The target was a HEAT repeat domain-containing protein from Pantoea, possibly a single domain of it: MQNRVLEKLMLLAIDNAPEVRSAAATGFGEANVKSSRIIDALLQLTDDNSASVRAAAAIALGKLSKT

The starting nanobody, numbered sequentially along its chain, was: QVQLVESGGGLVQAGGSLRLSCAVSGRTSSIASTGWFRQAPGKEREFVATIHSIFEIPLYADSVKGRFTISRDTAKNMVFLQMNSLKIEDTALYYCAVLLASAGGMSPDEKKYAYWGQGTQVTVSS

A model of the two together, with the target as the first chain:
């Protein structure tokens, strides 16, 4: 069940709509999954063409860096 | 800047198999997906397959589903196209191309791909 939620968030992270990608980035931070794949996805989203997506990705990365 | 080098093209009989390779180098951290397109003589270039660089989710054109498999080797920055059950109509110049993260995640639309290889010829004979 958890894997299916993360897989859905991964698909939303590559959606054409920036508000959807932003929500996926926020979701990765809230899920607090510190896998290298999620971190790499968030790092890639910091290059996004949308400022709101870049901001959400940065916040999520900061959240995942906490112990 | 991203550089792409295709290899593995050649002449093969119908029903045969080939494996195309795309070596990707340069600033690879900005790549969202890497894909294959093809152009037969006198035809428009068409989408074949693409794969996401992180999630490894593939997308195929309907004409190649079940026959072609796209894959990647993360350690070597290589993308492969395994082509099985080849048909004469698969004859084309095959291009590797990359879609940058700034342009989206995955797409069959060639206009979203920023960097292209020179192509490798696949010729299927009867």
């Amino acid at each position: 069940m958890q894997n299916r939620v993360l897989e859905k968030l991964m698909l939303l992270a590559i959606d054409n709509a920036p508000e959807v990608r932003s929500a996926a980035a926020t979701g990765f931070g809230e899920a607090n999954v510190k896998s290298s794949r999620i971190i790499d996805a968030l790092l890639q989203l910091t290059d996004d063409n949308s400022a709101s997506v870049r901001a959400a990705a940065a916040i999520a990365l900061g959240k995942l860096s906490k112990t | 800047q991203v550089q792409l080098v295709e290899s593995g093209g050649g002449l093969v009989q119908a029903g045969g198999s080939l494996r195309l390779s795309c070596a990707v180098s340069g600033r690879t951290s900005s790549i969202a997906s890497t894909g294959w397109f093809r152009q037969a003589p006198g035809k428009e270039r068409e989408f074949v397959a693409t794969i996401h660089s992180i999630f490894e989710i593939p997308l195929y054109a309907d004409s190649v589903k079940g026959r072609f498999t796209i894959s990647r080797d993360t350690a070597k920055n290589m993308v492969f196209l395994q082509m099985n059950s080849l048909k004469i109509e698969d004859t084309a110049l095959y291009y590797c191309a990359v879609l940058l993260a700034s342009a989206g995640g995955m797409s069959p639309d060639e206009k979203k791909y920023a960097y292209w290889g020179q192509g490798t010829q696949v010729t299927v004979s009867s």

All structures and binding changes described here were computed, and none was measured.

The first variant was Gly105→Ile, in CDR3, where the glycine had only grazed target Ile14. It ranked about level with the starting design, which remained the parent sequence. The isoleucine lay against target Ile14 and Arg21, and binder Ala101 reached target Asp47, but binder Met106 lost its hold on Ile14. One hydrophobic contact seemed to have been traded for another.

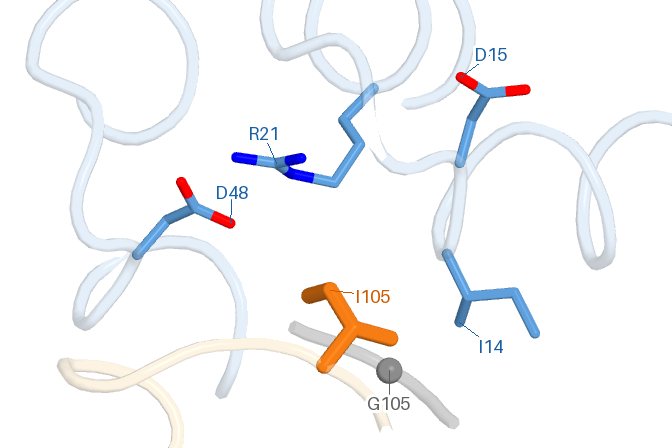
Gly105→Ile beside target Ile14, Asp15, Arg21 and Asp48, with the old side chain in gray, the new one in orange and target residues in blue. These views use one predicted model apiece and draw its polar contacts as dashes; a bond that most other predictions lack is treated as absent in the text.

Ser102→Arg replaced a CDR3 serine that brushed target Asp47 and Asn49. Predicted binding was essentially unchanged, and the swap was dropped. The arginine ended up near target Arg54, whose like charge may have offset any attraction to the nearby aspartates.

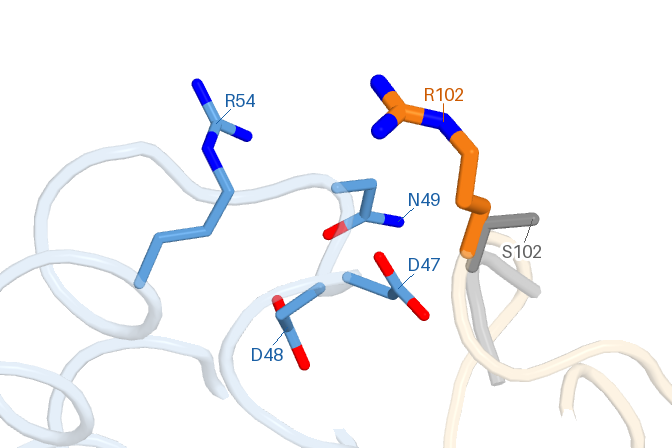
Ser102→Arg with target Asp47, Asp48, Asn49 and Arg54.

In CDR1, Ile31→Val shortened a residue whose backbone hydrogen-bonded to target Gln44. The model saw no real difference, so the parent sequence stood. Valine kept the bond, as might be expected of a contact made by the main chain.

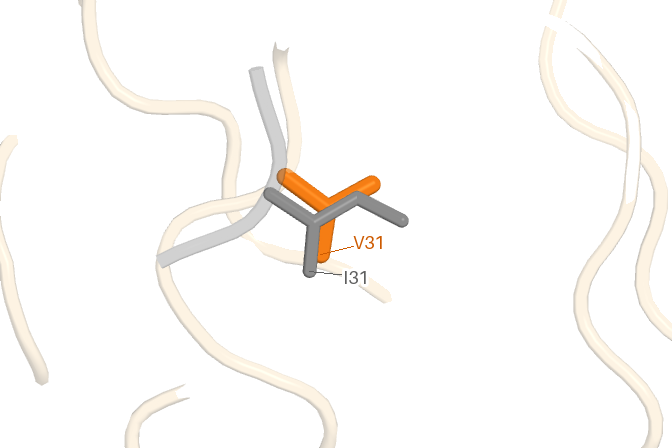
Ile31→Val, with no target residue close enough to be drawn.

Ile31→Thr put a polar side chain on the same Gln44-bonded backbone. It too ranked alongside the parent sequence and was not kept. The bond again survived, suggesting that size and polarity mattered little among these three branched residues.

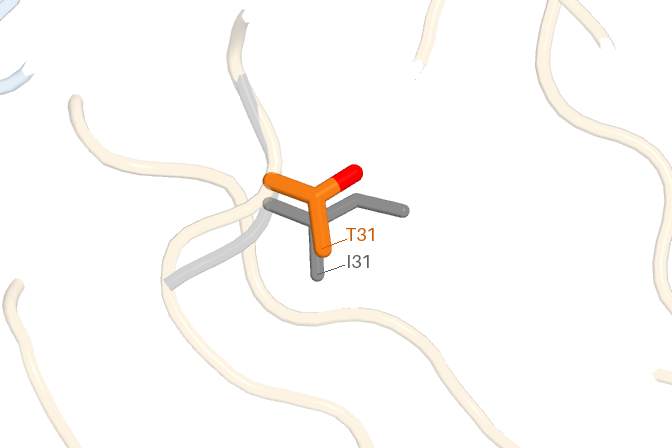
Ile31→Thr, with no target residue near enough to appear.

Ala32→Ser/Ile54→Val/Met106→Leu changed all three CDRs. Ala32 had lightly touched target Gln44, Ile54 had rested on target Arg37, Asp40, Ala41 and Gln44, and Met106 had lain against target Ile14. Together the swaps brought neither a predicted gain nor a loss, and none was retained. Each new residue kept its predecessor's contacts, although small opposing effects could have been hidden in the combination.

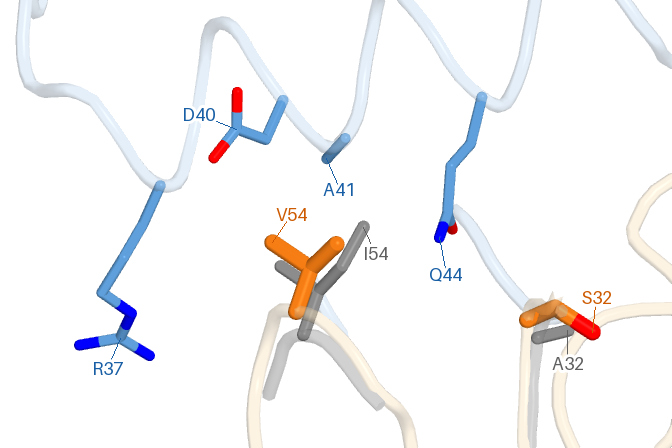
Ile54→Val and Ala32→Ser with target Arg37, Asp40, Ala41 and Gln44.

Lys112→Arg altered a CDR3 residue with no consistent target contact. The ranking hardly moved, and lysine stayed. Arginine preserved the charge and found no steady partner either, which probably left the interface much as it was.

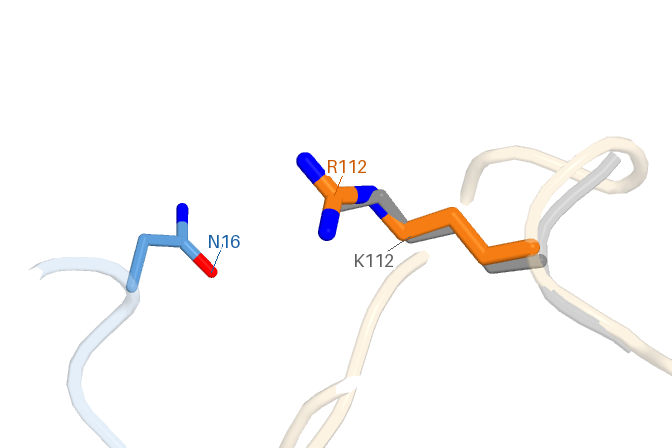
Lys112→Arg near target Asn16.

Ala32→Thr enlarged the CDR1 alanine at the edge of target Gln44. This variant was predicted to bind far better and became the parent sequence. Threonine itself still only grazed Gln44, but new backbone hydrogen bonds appeared elsewhere: from binder Ser29 to target Gln44, from binder Ala103 to target Asn49, and between the main chains of binder Met106 and target Ile14. The benefit therefore looked indirect, perhaps because threonine settled CDR1 in a way that also seated CDR3 better.

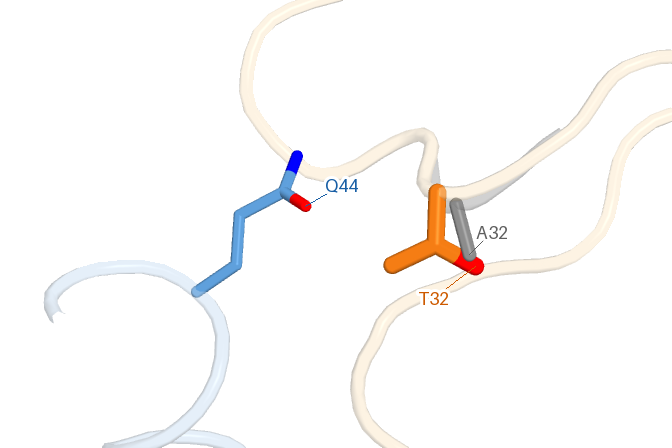
Ala32→Thr beside target Gln44.

In CDR2, Ile57→Thr replaced a side chain that covered target Met10, Leu11 and Ile14. The result was a large predicted loss, and isoleucine was retained. Threonine reached only Ile14. Binder Ser53 gained a hydrogen bond to target Gln44, but binder Ser29 and Ala101 lost their contacts with that residue, and binder Phe55 came away from Ile14. A shorter, polar side chain was probably a poor cover for this hydrophobic patch, and the disturbance spread to the other loops.

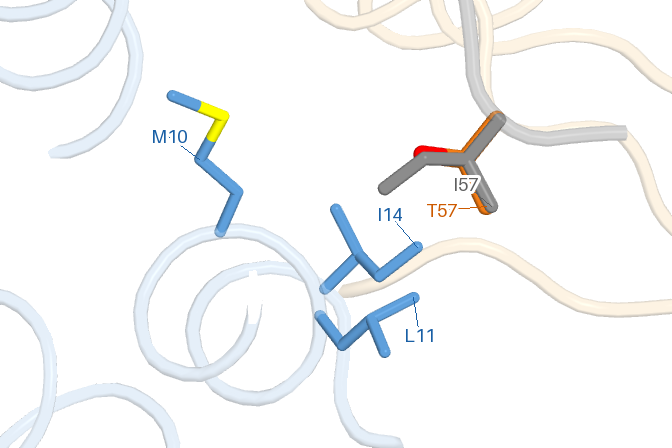
Ile57→Thr with target Met10, Leu11 and Ile14.

The next variant was Ile31→Val/Ser33→Asp/Ser102→Asn. Ile31 had bonded to target Gln44 through its backbone, Ser33 had no regular partner, and Ser102 had skimmed target Asp47 and Asn49. It ranked better, and all three swaps entered the parent sequence. Val31 kept its bond, Asp33 made no steady contact, and Asn102 formed a backbone hydrogen bond to Asn49. Binder Thr32 now pressed against Gln44 and the Gly104 backbone bonded to target Arg21, while the bonds from binder Ala103 to Asn49 and from binder Lys112 to target Asn16 disappeared. A reseated CDR3 may have contributed, but no single swap could be credited. Only Ile31→Val had been tried alone, without effect, in an earlier parent sequence.

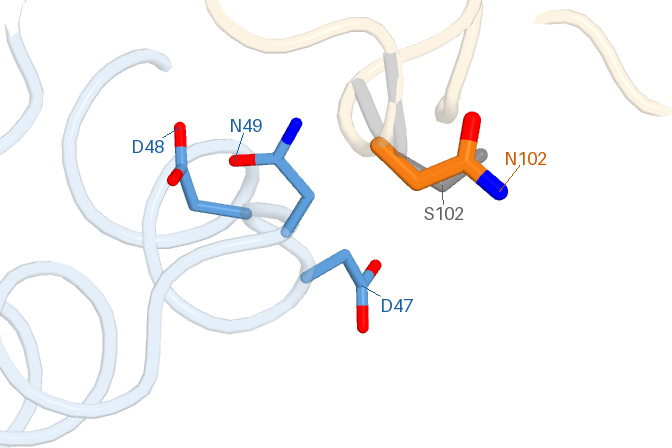
Ser102→Asn with target Asp47, Asp48 and Asn49.

Ser29→Asn changed another CDR1 residue whose backbone bonded to target Gln44. By the model it was about as likely to bind as the parent sequence, which was kept. Asparagine preserved the bond, again pointing to the main chain as the part that mattered.

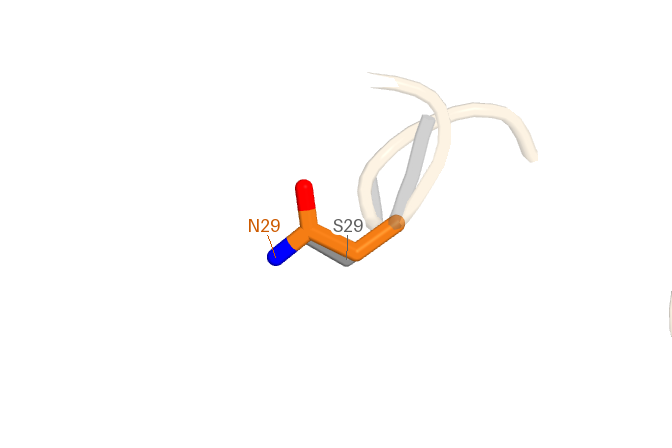
Ser29→Asn, with no target residue close enough to be shown.

Ala103→Gly removed a CDR3 methyl group from a residue in marginal contact with target Asn49. The variant was expected to be a much weaker binder and was discarded. Glycine still brushed Asn49, and binder Asn102 gained a main-chain bond with target Asp47, but binder Gly104 lost its bond to target Arg21. The swap created a run of three glycines, which may have left the loop too flexible to hold its shape.

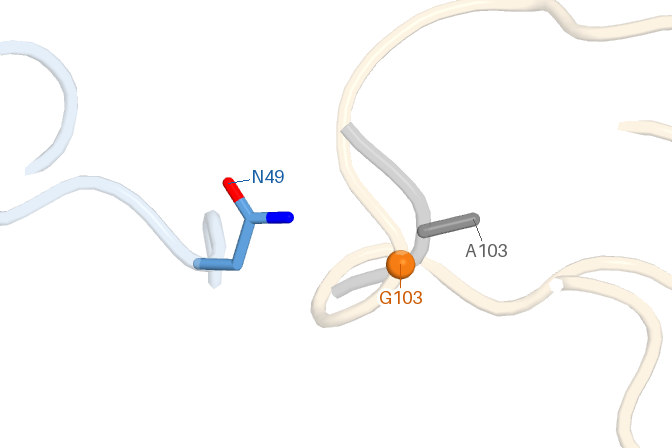
Ala103→Gly beside target Asn49.

Ile54→Val was then tried alone, trimming the CDR2 side chain that spanned target Arg37, Asp40, Ala41 and Gln44. It ranked far worse, so Ile54 stayed. Valine made a backbone hydrogen bond to Arg37 and still met Arg37, Asp40 and Ala41, but no longer reached Gln44. In the earlier combination, which ranked level with the start, valine had kept that contact. The extra carbon of isoleucine thus seemed to matter in the newer arrangement, or its absence had earlier been masked by the accompanying swaps.

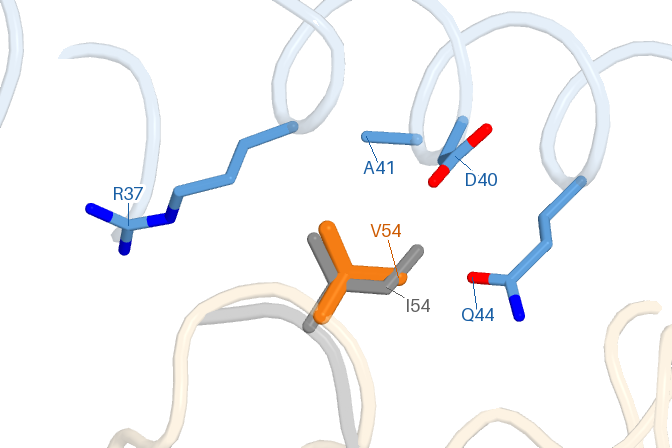
Ile54→Val with target Arg37, Asp40, Ala41 and Gln44.

Phe55→Leu replaced the neighboring aromatic ring, which nestled among target Met10, Ile14, Phe28 and Ala41. A large predicted loss ruled the swap out. Leucine retained only Met10. Although also hydrophobic, it apparently lacked the reach and broad, flat face needed to bridge these residues from different target helices.

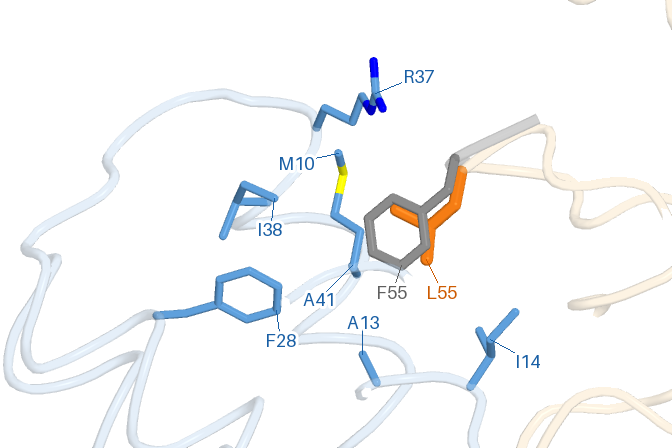
Phe55→Leu among target Met10, Ala13, Ile14, Phe28, Arg37, Ile38 and Ala41.

Thr32→Val exchanged a hydroxyl for a methyl on the CDR1 residue now resting against target Gln44. It was predicted to bind worse, and threonine remained. Valine made only glancing contact with Gln44. CDR3 shifted too: binder Ala101 and Ala103 gained backbone bonds to target Asn49, while Ala101 left Gln44 and binder Gly104 lost its bond to target Arg21. Since valine has nearly the same shape, the hydroxyl probably mattered. Serine had brought no gain in its earlier combination, so the branch may have been needed as well.

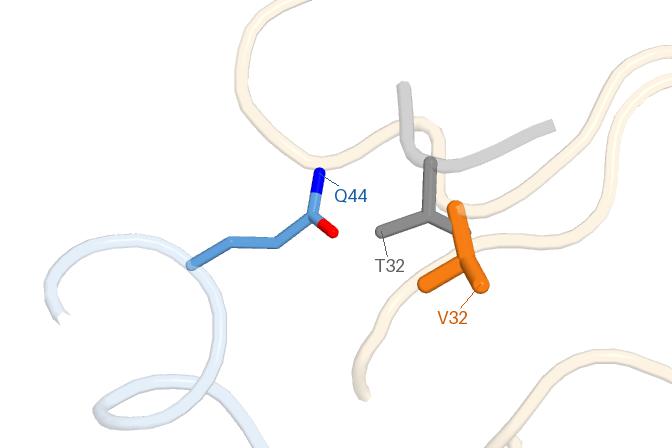
Thr32→Val beside target Gln44.

Gly105→Ser added a small side chain where the glycine now lay loosely along target Ile14, Asp15, Asn16 and Arg21. The model judged this variant much less likely to bind, and it was set aside. Serine grazed only Ile14. Binder Ser30 and Ser53 gained hydrogen bonds to target Asp47 and Gln44, respectively, but binder Phe55 lost target Phe28, Ile57 lost target Met10, and Ala101 lost Gln44. The new polar contacts apparently could not make up for the lost packing. Isoleucine had been tolerated here in the starting design, so the preference for glycine may have arisen only after CDR3 was reseated.

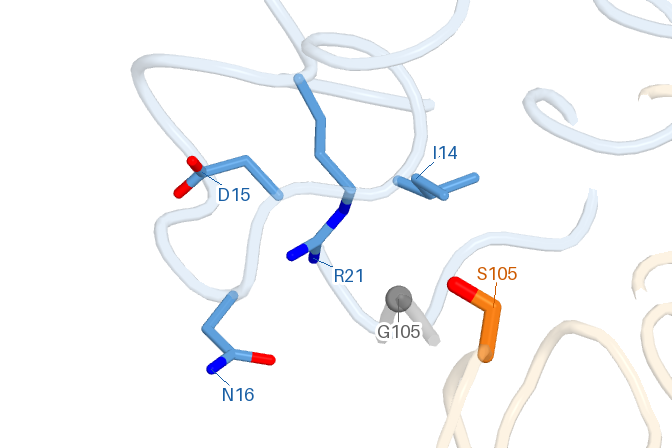
Gly105→Ser with target Ile14, Asp15, Asn16 and Arg21.

Gly105→Pro placed a rigid ring beside those same target residues. It also ranked far worse, leaving the parent sequence unchanged. Proline fitted closely against all of them, yet binder His52 lost target Ile14, Ala101 lost target Gln44, and Gly104 lost its bond to target Arg21. Tighter local contact seemed to come at the expense of the loop's overall fit, perhaps because this turn now relied on backbone angles that glycine adopts most easily.

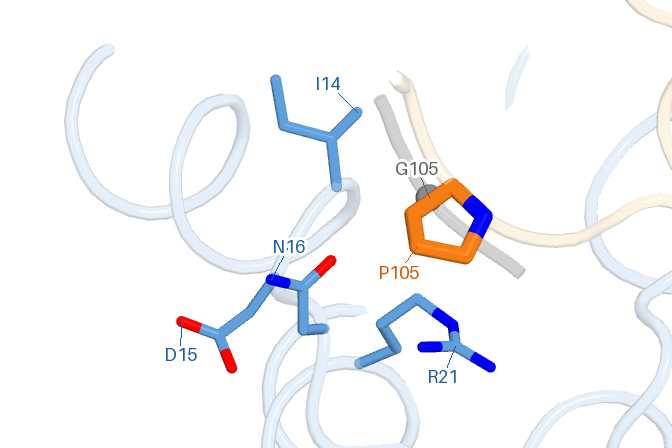
Gly105→Pro with target Ile14, Asp15, Asn16 and Arg21.

Gly104→Arg changed the adjacent glycine, whose backbone bonded to target Arg21. Predicted binding fell sharply, and the swap was rejected. The model could not place this variant reliably on the target, so no contacts were available to explain the loss. Crowding, repulsion from Arg21 and strain in the turn were all plausible.

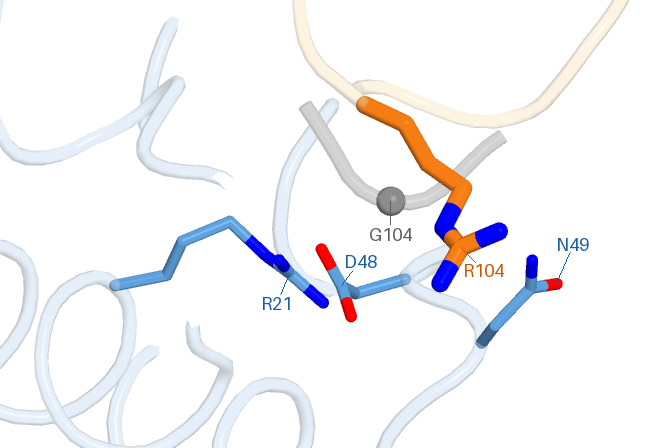
Gly104→Arg with target Arg21, Asp48 and Asn49.

In CDR2, Ser53→Leu replaced a serine that just reached target Gln44. This variant was expected to be a stronger binder and was adopted as the parent sequence. Leucine had no consistent contact with the target, so the contacts did not explain the gain. It may have supported the loop that carries Ile54 and Phe55.

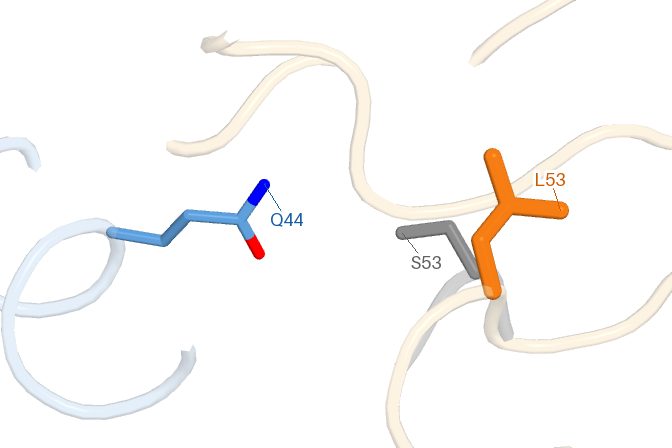
Ser53→Leu near target Gln44.

Val31→Thr/Ala101→Leu/Gly105→Ser combined one CDR1 swap with two in CDR3. Val31 had held target Gln44 through its backbone, Ala101 had sat against target Gln44 and Asp47, and Gly105 had skirted target Ile14, Asp15, Asn16 and Arg21. The variant ranked far worse and was not carried forward. No dependable bound structure emerged, and the loss could not be assigned to one swap. Serine at 105 had already been costly alone and threonine at 31 harmless in the starting design, while leucine at 101, never tried separately, may have added crowding.

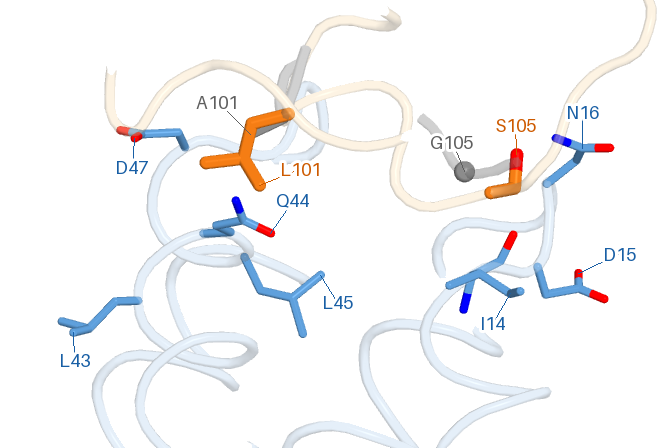
Ala101→Leu and Gly105→Ser laid onto the parent sequence's pose, with target Ile14, Asp15, Asn16, Leu43, Gln44, Leu45 and Asp47.

The best design overall carried Ile31→Val/Ala32→Thr/Ser33→Asp/Ser53→Leu/Ser102→Asn. It ranked far better than the start, and its interface was modelled with confidence. Its sequence was: QVQLVESGGGLVQAGGSLRLSCAVSGRTSSVTDTGWFRQAPGKEREFVATIHLIFEIPLYADSVKGRFTISRDTAKNMVFLQMNSLKIEDTALYYCAVLLANAGGMSPDEKKYAYWGQGTQVTVSS

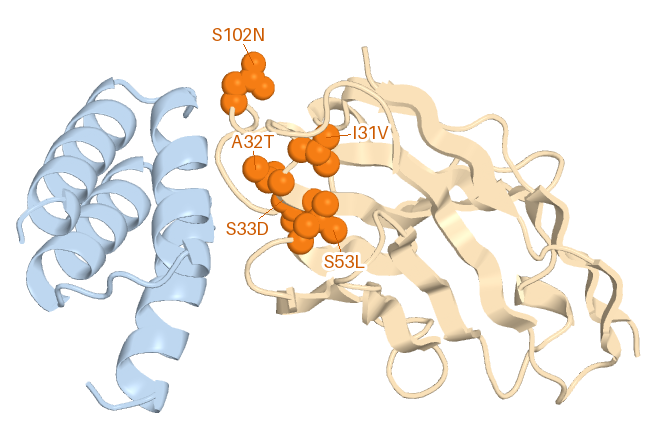
The whole final complex, with the target in pale blue, the binder in pale orange and the side chains that differ from the start as orange spheres.

For this target, the predictions favored a full-sized hydrophobic face on CDR2. That meant an aromatic ring at binder position 55 against target Met10, Ala13, Ile14, Phe28 and Ala41, isoleucine at 57 over Met10, Leu11 and Ile14, and isoleucine at 54 reaching from Arg37 to Gln44. Binder His52 and Met106 completed the cover of Ile14, and leucine was preferred to serine at 53 despite making no steady contact.

Around that core, the model favored loops shaped to offer backbone hydrogen bonds: binder 29 and 31 to target Gln44, 54 and 55 to Arg37, 102 to Asn49, 104 to Arg21 and 106 to Ile14. Positions 29 and 31 tolerated the modest swaps tried, whereas 32 did best with threonine, both branched and polar. CDR3 fared best with alanine at 101 and 103 and glycine at 104 and 105. The predictions argued against shrinking the side chains at 54, 55 or 57, loosening 103, or adding side chains at 104 or 105 in the improved loop, and a positive charge at 102, near target Arg54, offered nothing. They also cautioned against assuming that a swap tolerated in one parent sequence would be tolerated in the next.